Side chain substitutions in a minibinder for a Flavobacterium caeni protein

The target, a tetratricopeptide repeat-containing protein from Flavobacterium caeni (possibly one domain of it): MAGDLQNFPVLLAKIHLATAAIQTTQARYTDADKNYDAAWTILQRNQLEQSTIAAEALHGKGMVALQQRKYGLAETMFNQVLSFPLVDRYTKAST

The starting binder, a helical protein of 89 residues: SELEELIKRVKESLKQQVDYLKSPGVDLVNLDRLLRQHEEYRELLKQPAPIADPEGKKEIREIIERTKKIEKRIRRRKREVRRRRRRRR

Predicted structure:
């Protein structure tokens, strides 16, 4: 029973990612960044920092940084996304 | 409990999505993302449903039904955005 509840942190992280994506398009960059960080923290605590979900979180933070004209930070984050072993062709093209 | 917190956070996310869908500035990329995320919500929420108490099971069913209703609105908004962009060229 307790083991089944461990899947809830992954769903919570995915909720944070969805919220942040909407907030980014609304130019709510501080809120979006907070949600991406929350997702990353959950994933890190669950040893998922090399997952596709974690790559999505980093890509999102890169987009937030890019929209704020923080080009050095955005480049750093996009480079980290490219190092993930399962990043597909679509994600690489959009960075 | 973790289930109660999860249900609370999903409900808050869905409310935010409804507010976004009421706005004039929706975009196709986010609309498509929401459709995919609803499928993920439903898939992951099915995992705790067998072990939830009766109230938790009811809330999970209500969330699933709400996502399907919101998806109809998402698809309507996608058609509106595509028609508007074609007329503007």
């Amino acid at each position: 029973m307790a083991g089944d509840l461990q899947n809830f942190p992954v769903l919570l992280a995915k909720i944070h990612l969805a919220t942040a994506a909407i907030q980014t398009t609304q130019a709510r960059y501080t809120d979006a960044d907070k949600n991406y960080d929350a997702a990353w923290t959950i994933l890190q605590r669950n040893q998922l920092e090399q997952s596709t979900i974690a790559a999505e979180a980093l890509h999102g933070k890169g987009m937030v940084a890019l929209q704020q004209r923080k080009y050095g930070l955005a480049e750093t984050m996009f480079n980290q996304v490219l190092s993930f072993p399962l990043v597909d062709r679509y994600t690489k093209a959009s960075t | 409990s973790e289930l109660e917190e999860l249900i609370k956070r999903v409900k808050e996310s869905l409310k935010q999505q409804v507010d976004y869908l009421k706005s004039p500035g929706v975009d196709l990329v986010n609309l498509d993302r929401l459709l995919r995320q609803h499928e993920e919500y439903r898939e992951l929420l099915k995992q705790p449903a067998p072990i939830a108490d009766p109230e938790g099971k009811k809330e999970i069913r209500e969330i699933i039904e709400r996502t399907k209703k919101i998806e109809k609105r998402i698809r309507r908004r996608k058609r509106e955005v595509r028609r508007r962009r074609r007329r503007r060229r």

The site is a mostly helical stretch of the target, where nonpolar F8, L11, L12, I15, A18, A21 and I22 lie among polar residues such as K14, T19, Q23 and R28. The binder meets it with its first and second helices. All structures and changes in binding here are computed, not measured. Each trial alters the best design so far, called the incumbent.

Problem 1. Binder V29, with no steady target contact, and N30, against target T25, lie in the second helix. Does changing V to E at position 29 and N to F at position 30 lower predicted affinity?

Solution. Yes, predicted affinity falls. The variant cannot be placed reliably on the target, so its contacts are unknown and neither substitution can be singled out.

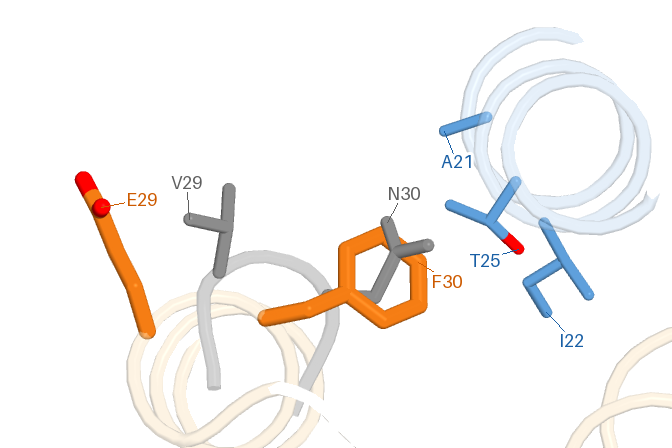
N30F and V29E near target A21, I22 and T25, with old side chains gray, new ones orange and target residues blue. Dashes in these pictures mark polar contacts in a single prediction; the text goes by what most predictions agree on, which may be fewer bonds.

Problem 2. Binder L6, in the first helix, rests against target F8, L11 and L12, while Q37, in the second, meets target A18. Predict the consequence of L to A at position 6 with Q to F at position 37.

Solution. Probably weaker engagement, with an uncertain binding position. Alanine may leave a gap in the nonpolar cluster, or phenylalanine may be too bulky.

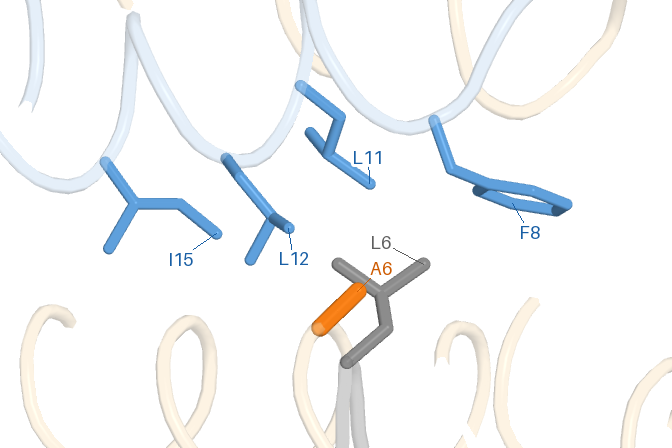
L6A with target F8, L11, L12 and I15.

Problem 3. In the first helix, binder Q16 grazes target T19, Q23 and R28, and Q17 grazes target I22. Is Q to M at position 16 with Q to K at position 17 expected to increase affinity?

Solution. No; a large decrease is expected, and no dependable arrangement emerges. Methionine gives up glutamine's hydrogen-bonding ability beside polar residues, and lysine adds positive charge near target R28. Either could contribute.

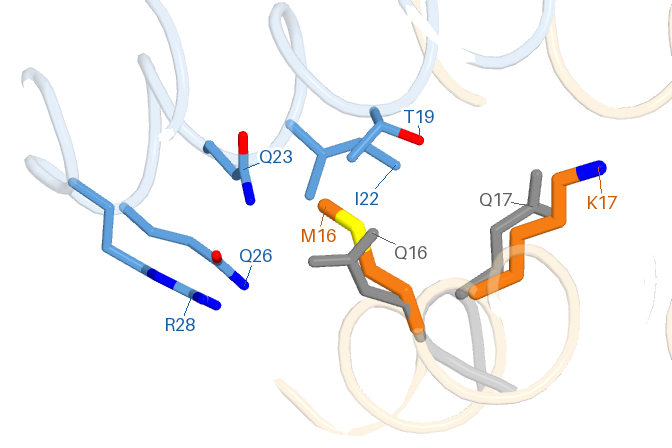
Q16M and Q17K with target T19, I22, Q23, Q26 and R28.

Problem 4. Binder L3 touches target F8, and N30 touches target T25. After L to W at position 3 and N to G at position 30, how well does the binder bind?

Solution. Probably less well than before, and its placement is unclear. Tryptophan could crowd target F8, while glycine could loosen the second helix.

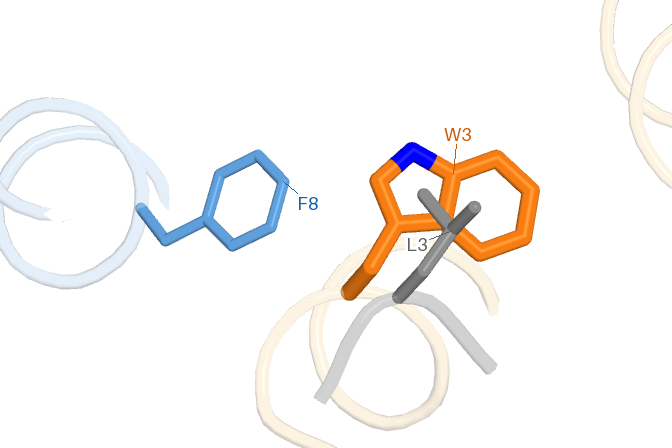
L3W with target F8.

Problem 5. Binder Y20 lies against target I22, and L44 against target L11 and K14. With Y to R at position 20 and L to D at position 44, does predicted binding go down?

Solution. Yes, it goes down, and the complex is poorly defined. Both substitutions put a charge against a nonpolar side chain, a plausible cost.

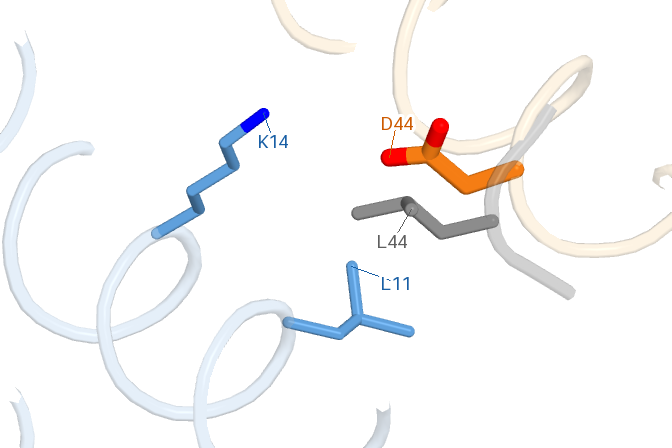
L44D with target L11 and K14, the variant laid onto the earlier design's pose.

Problem 6. Binder R9, in the first helix, contacts target L12, and N30 contacts target T25. What is the expected binding outcome of R to L at position 9 with N to L at position 30?

Solution. Probably unchanged binding, so the incumbent stays. Binder L9 keeps target L12, and L30 shifts to target A21 and I22. Binder L34 loses target I22, and Q47 loses its hydrogen bond to target N7, so gains and losses may cancel.

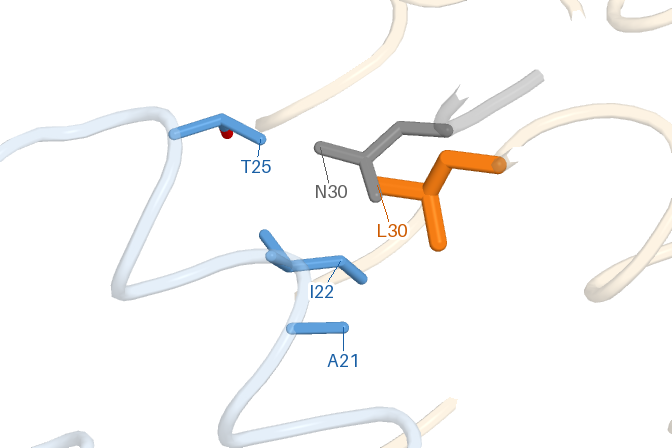
N30L with target A21, I22 and T25.

Problem 7. Binder E2 leans on target F8, while E40 only brushes target K14. Does a variant with E to L at position 2 and E to Y at position 40 lose predicted affinity?

Solution. Yes, much predicted affinity is lost, and no trustworthy pose remains. Removing the negative charge near target K14 is one possible cause.

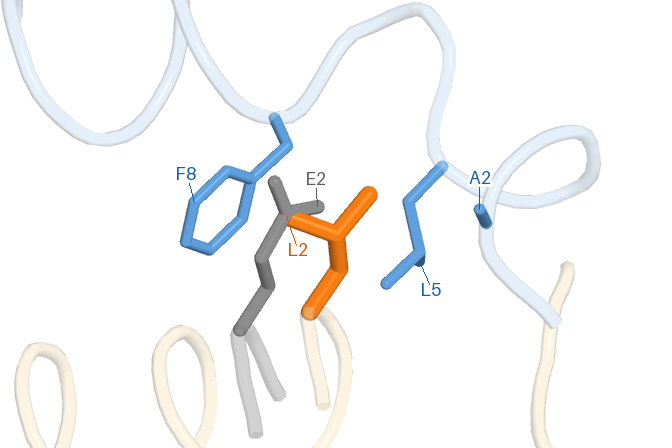
E2L with target A2, L5 and F8.

Problem 8. Binder R9 touches target L12, and Q47 touches and hydrogen bonds to target N7. Predict the consequence of R to K at position 9 with Q to M at position 47.

Solution. Probably no real change in engagement. Binder K9 retains target L12, M47 moves to target D4, and N30 gains target I22. Lysine's hydrocarbon stem seems to serve like arginine's, and the hydrogen bond appears dispensable.

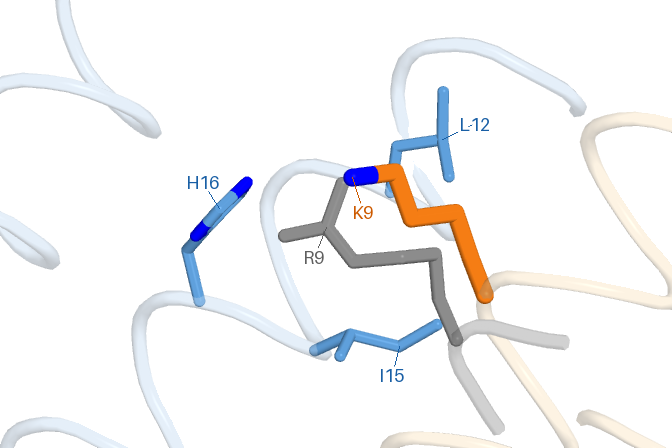
R9K with target L12, I15 and H16.

Problem 9. Binder Y20 meets target I22, and L45 makes glancing contact with target L11. Is Y to R at position 20 with L to V at position 45 expected to increase affinity?

Solution. No; a large decrease is expected, with the binder's position unresolved. Both variants with arginine at position 20 fare poorly, which suggests, without isolating it, that a positive charge is a poor replacement for the ring near target I22 and R28.

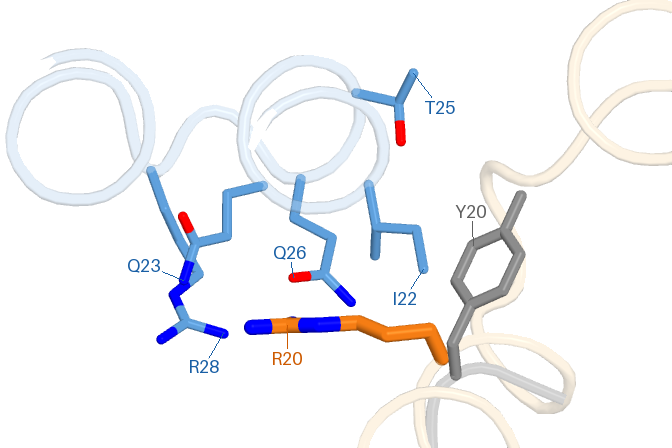
Y20R with target I22, Q23, T25, Q26 and R28, the variant laid onto the earlier design's pose.

Problem 10. Binder V10 touches target I15, and Y41 covers target L11 and I15. After V to I at position 10 and Y to K at position 41, how well does the binder bind?

Solution. Probably less well than before. Binder I10 keeps target I15, but K41 reaches only target L11. Binder L45 replaces E2 as a contact for target F8. A charged lysine may suit this nonpolar patch poorly.

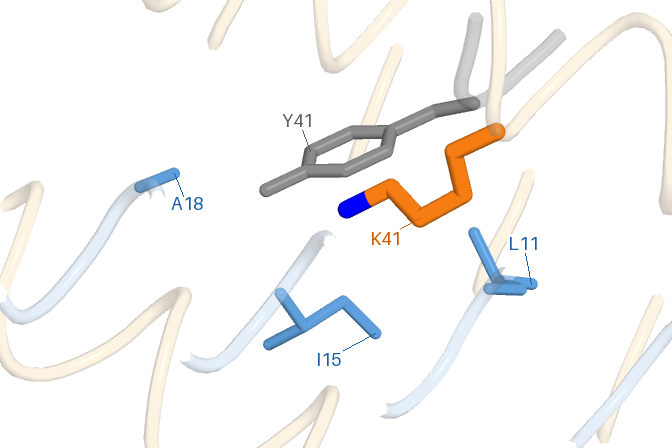
Y41K with target L11, I15 and A18.

Problem 11. Binder E2 sits against target F8, and E40 is just within reach of target K14. With E to A at position 2 and E to Y at position 40, does predicted binding go down?

Solution. Yes, it drops sharply, and the contacts cannot be read reliably. Tyrosine at position 40 is shared with trial 7 and is a suspect, though both trials also remove binder E2.

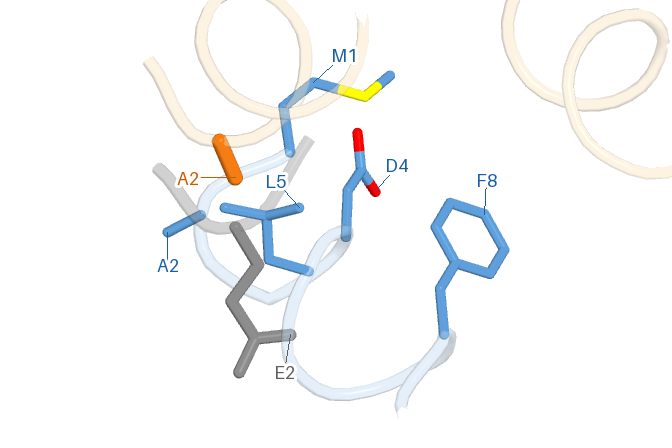
E2A with target M1, A2, D4, L5 and F8.

Problem 12. Binder Y41 contacts target L11 and I15, and P48 contacts target F8. What is the expected binding outcome of Y to W at position 41 with P to M at position 48?

Solution. Probably unchanged binding. Binder W41 adds target A18, and M48 adds target N7. Binder S13 and Q16 gain hydrogen bonds to target T19 and Q23, respectively. The contacts do not explain why no improvement follows.

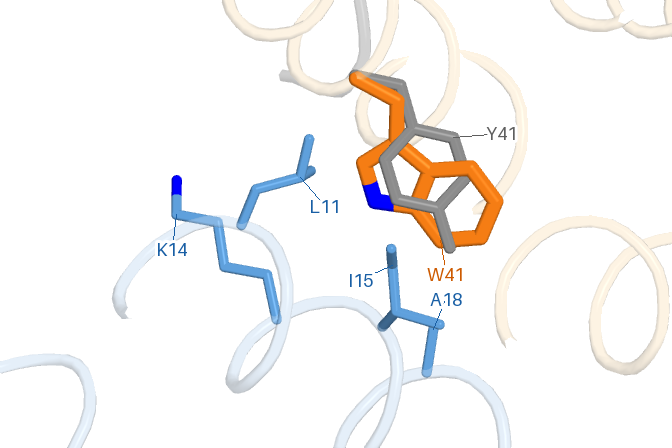
Y41W with target L11, K14, I15 and A18.

Problem 13. Binder R33 skims target A21, and I51 has no lasting target contact. Does a variant with R to L at position 33 and I to S at position 51 lose predicted affinity?

Solution. No, predicted affinity is roughly preserved. Binder L33 settles against target A18, S51 makes no steady contact, and Q47 loses its hydrogen bond to target N7. Leucine seems tolerated beside the small alanine.

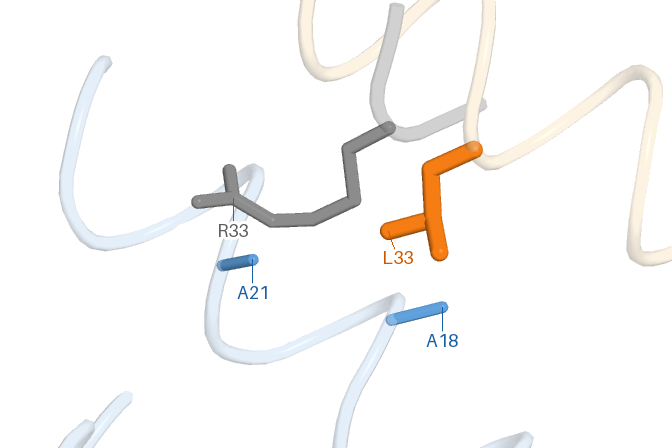
R33L with target A18 and A21.

Problem 14. Binder E2 touches target F8, while I51 has no regular partner on the target. Predict the consequence of E to Y at position 2 with I to M at position 51.

Solution. Probably no change in engagement, although binder Y2 contacts target L5 and F8, and M51 reaches target M1. Glutamate appears unnecessary at position 2, which strengthens the case against tyrosine at position 40 in trials 7 and 11.

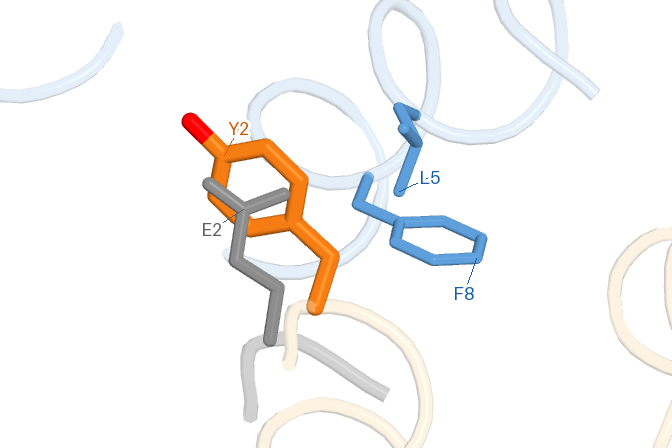
E2Y with target L5 and F8.

Problem 15. In the second helix, binder E39 makes no steady target contact, and L44 meets target L11 and K14. Is E to Q at position 39 with L to T at position 44 expected to increase affinity?

Solution. Yes, an increase is expected, and this variant becomes the incumbent. Binder T44 touches only target L11, and Q39 still has no steady partner. Binder N30 gains target I22, while E2 loses target F8. Small, uncharged threonine may let the helix settle without the charge of the aspartate in trial 5, but the contacts do not clearly explain the gain.

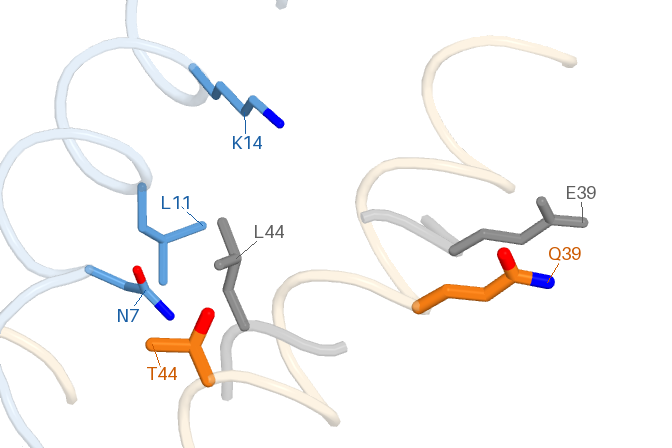
L44T and E39Q with target N7, L11 and K14.

Problem 16. In the incumbent, binder R9 touches target L12, and Q37 hydrogen bonds to the backbone of target K14. After R to L at position 9 and Q to I at position 37, how well does the binder bind?

Solution. Probably better than before, and both substitutions are carried forward. Binder L9 spans target L12, I15 and H16, and I37 meets target A18. Binder E2 regains target F8, E5 reaches target L12, and S13 hydrogen bonds to target T19. Broader nonpolar contact may help, but leucine at position 9 came with no gain in trial 6, so its setting or isoleucine may matter.

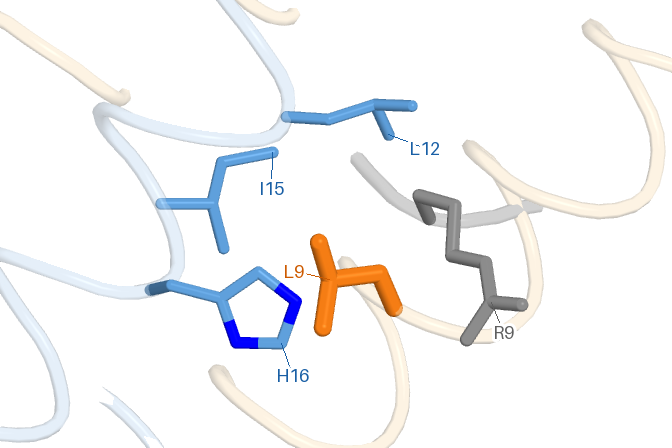
R9L with target L12, I15 and H16.

Problem 17. Binder N30 now contacts target A21 and I22, and R33 contacts target A18 and A21. With N to H at position 30 and R to P at position 33, does predicted binding go down?

Solution. Yes, it falls steeply, and the incumbent stays. Binder H30 adds target T25 and I37 gains target I15, but P33 has no steady contact. Binder E2, E5 and L9 lose target F8, L12 and I15, respectively. Proline probably distorts the second helix, since leucine was tolerated there.

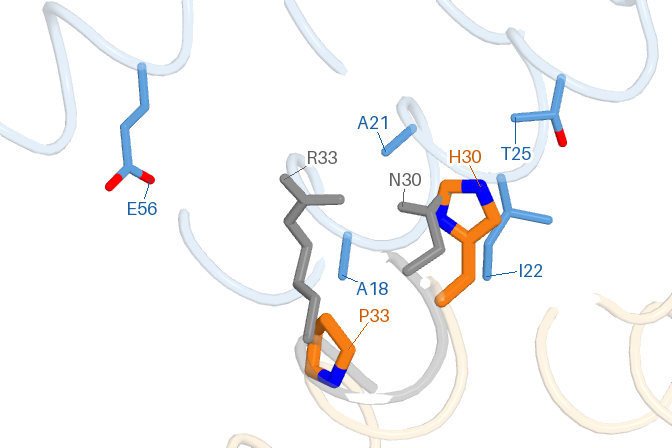
N30H and R33P with target A18, A21, I22, T25 and E56.

Problem 18. In the incumbent, neither binder Y41 nor E65, in the third helix, has a steady target contact. What is the expected binding outcome of Y to V at position 41 with E to K at position 65?

Solution. Probably improved binding, making this the new incumbent. Binder V41 touches target L11, while K65 has no steady contact. Binder Y20 loses target Q26, and I37 loses target A18. Compact valine may restore nonpolar contact without lysine's charge, though an indirect effect from position 65 is possible.

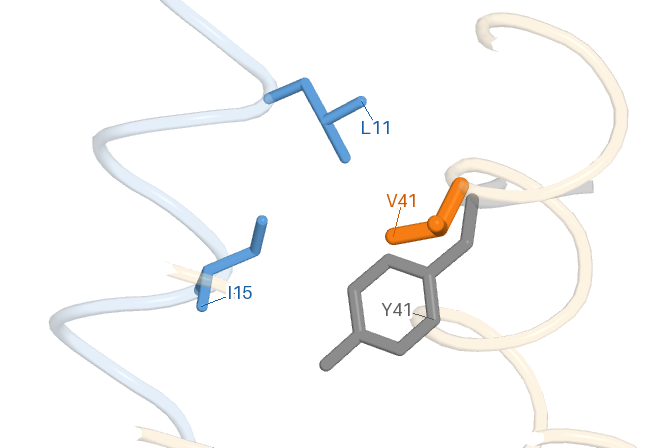
Y41V with target L11 and I15.

This variant is the best overall, with a confidently modelled interface and far better predicted binding than the start. It carries the substitutions of trials 15, 16 and 18.

The final binder: SELEELIKLVKESLKQQVDYLKSPGVDLVNLDRLLRIHQEVRETLKQPAPIADPEGKKEIREIIKRTKKIEKRIRRRKREVRRRRRRRR

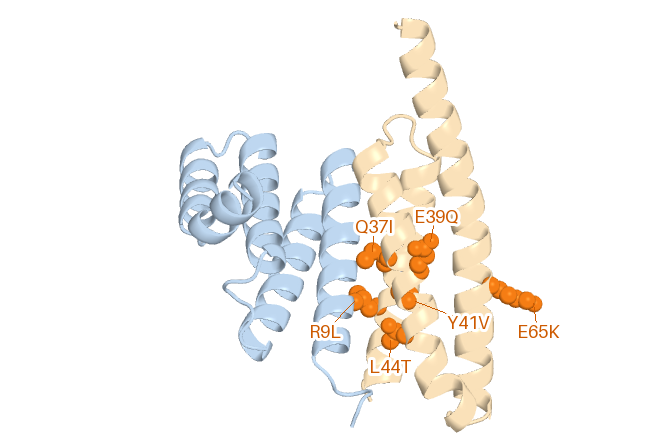
The whole final complex, with the target pale blue, the binder pale orange and side chains that differ from the start as orange spheres.

The predictions favor covering the target's nonpolar stripe with modestly sized side chains. Binder L6 and L9 together cover target F8, L11, L12 and I15, while V41 and T44 meet target L11, and I37 lies along target K14. Farther along, binder Q17, Y20 and N30 surround target I22, and R33 meets target A18.

At the polar margins, they favor matching partners. Binder S13 hydrogen bonds to target T19, and Q16 to target Q23 and R28. Binder D19 and E40 form salt bridges with target R28 and K14, respectively.

Because substitutions came in pairs, the cautions are inferences. The predictions favor keeping binder L6, Q16, Q17, Y20 and E40, and avoiding lysine at position 41, aspartate at position 44 and proline within the second helix. Extra contacts at binder positions 2, 48 and 51 bring no evident predicted benefit.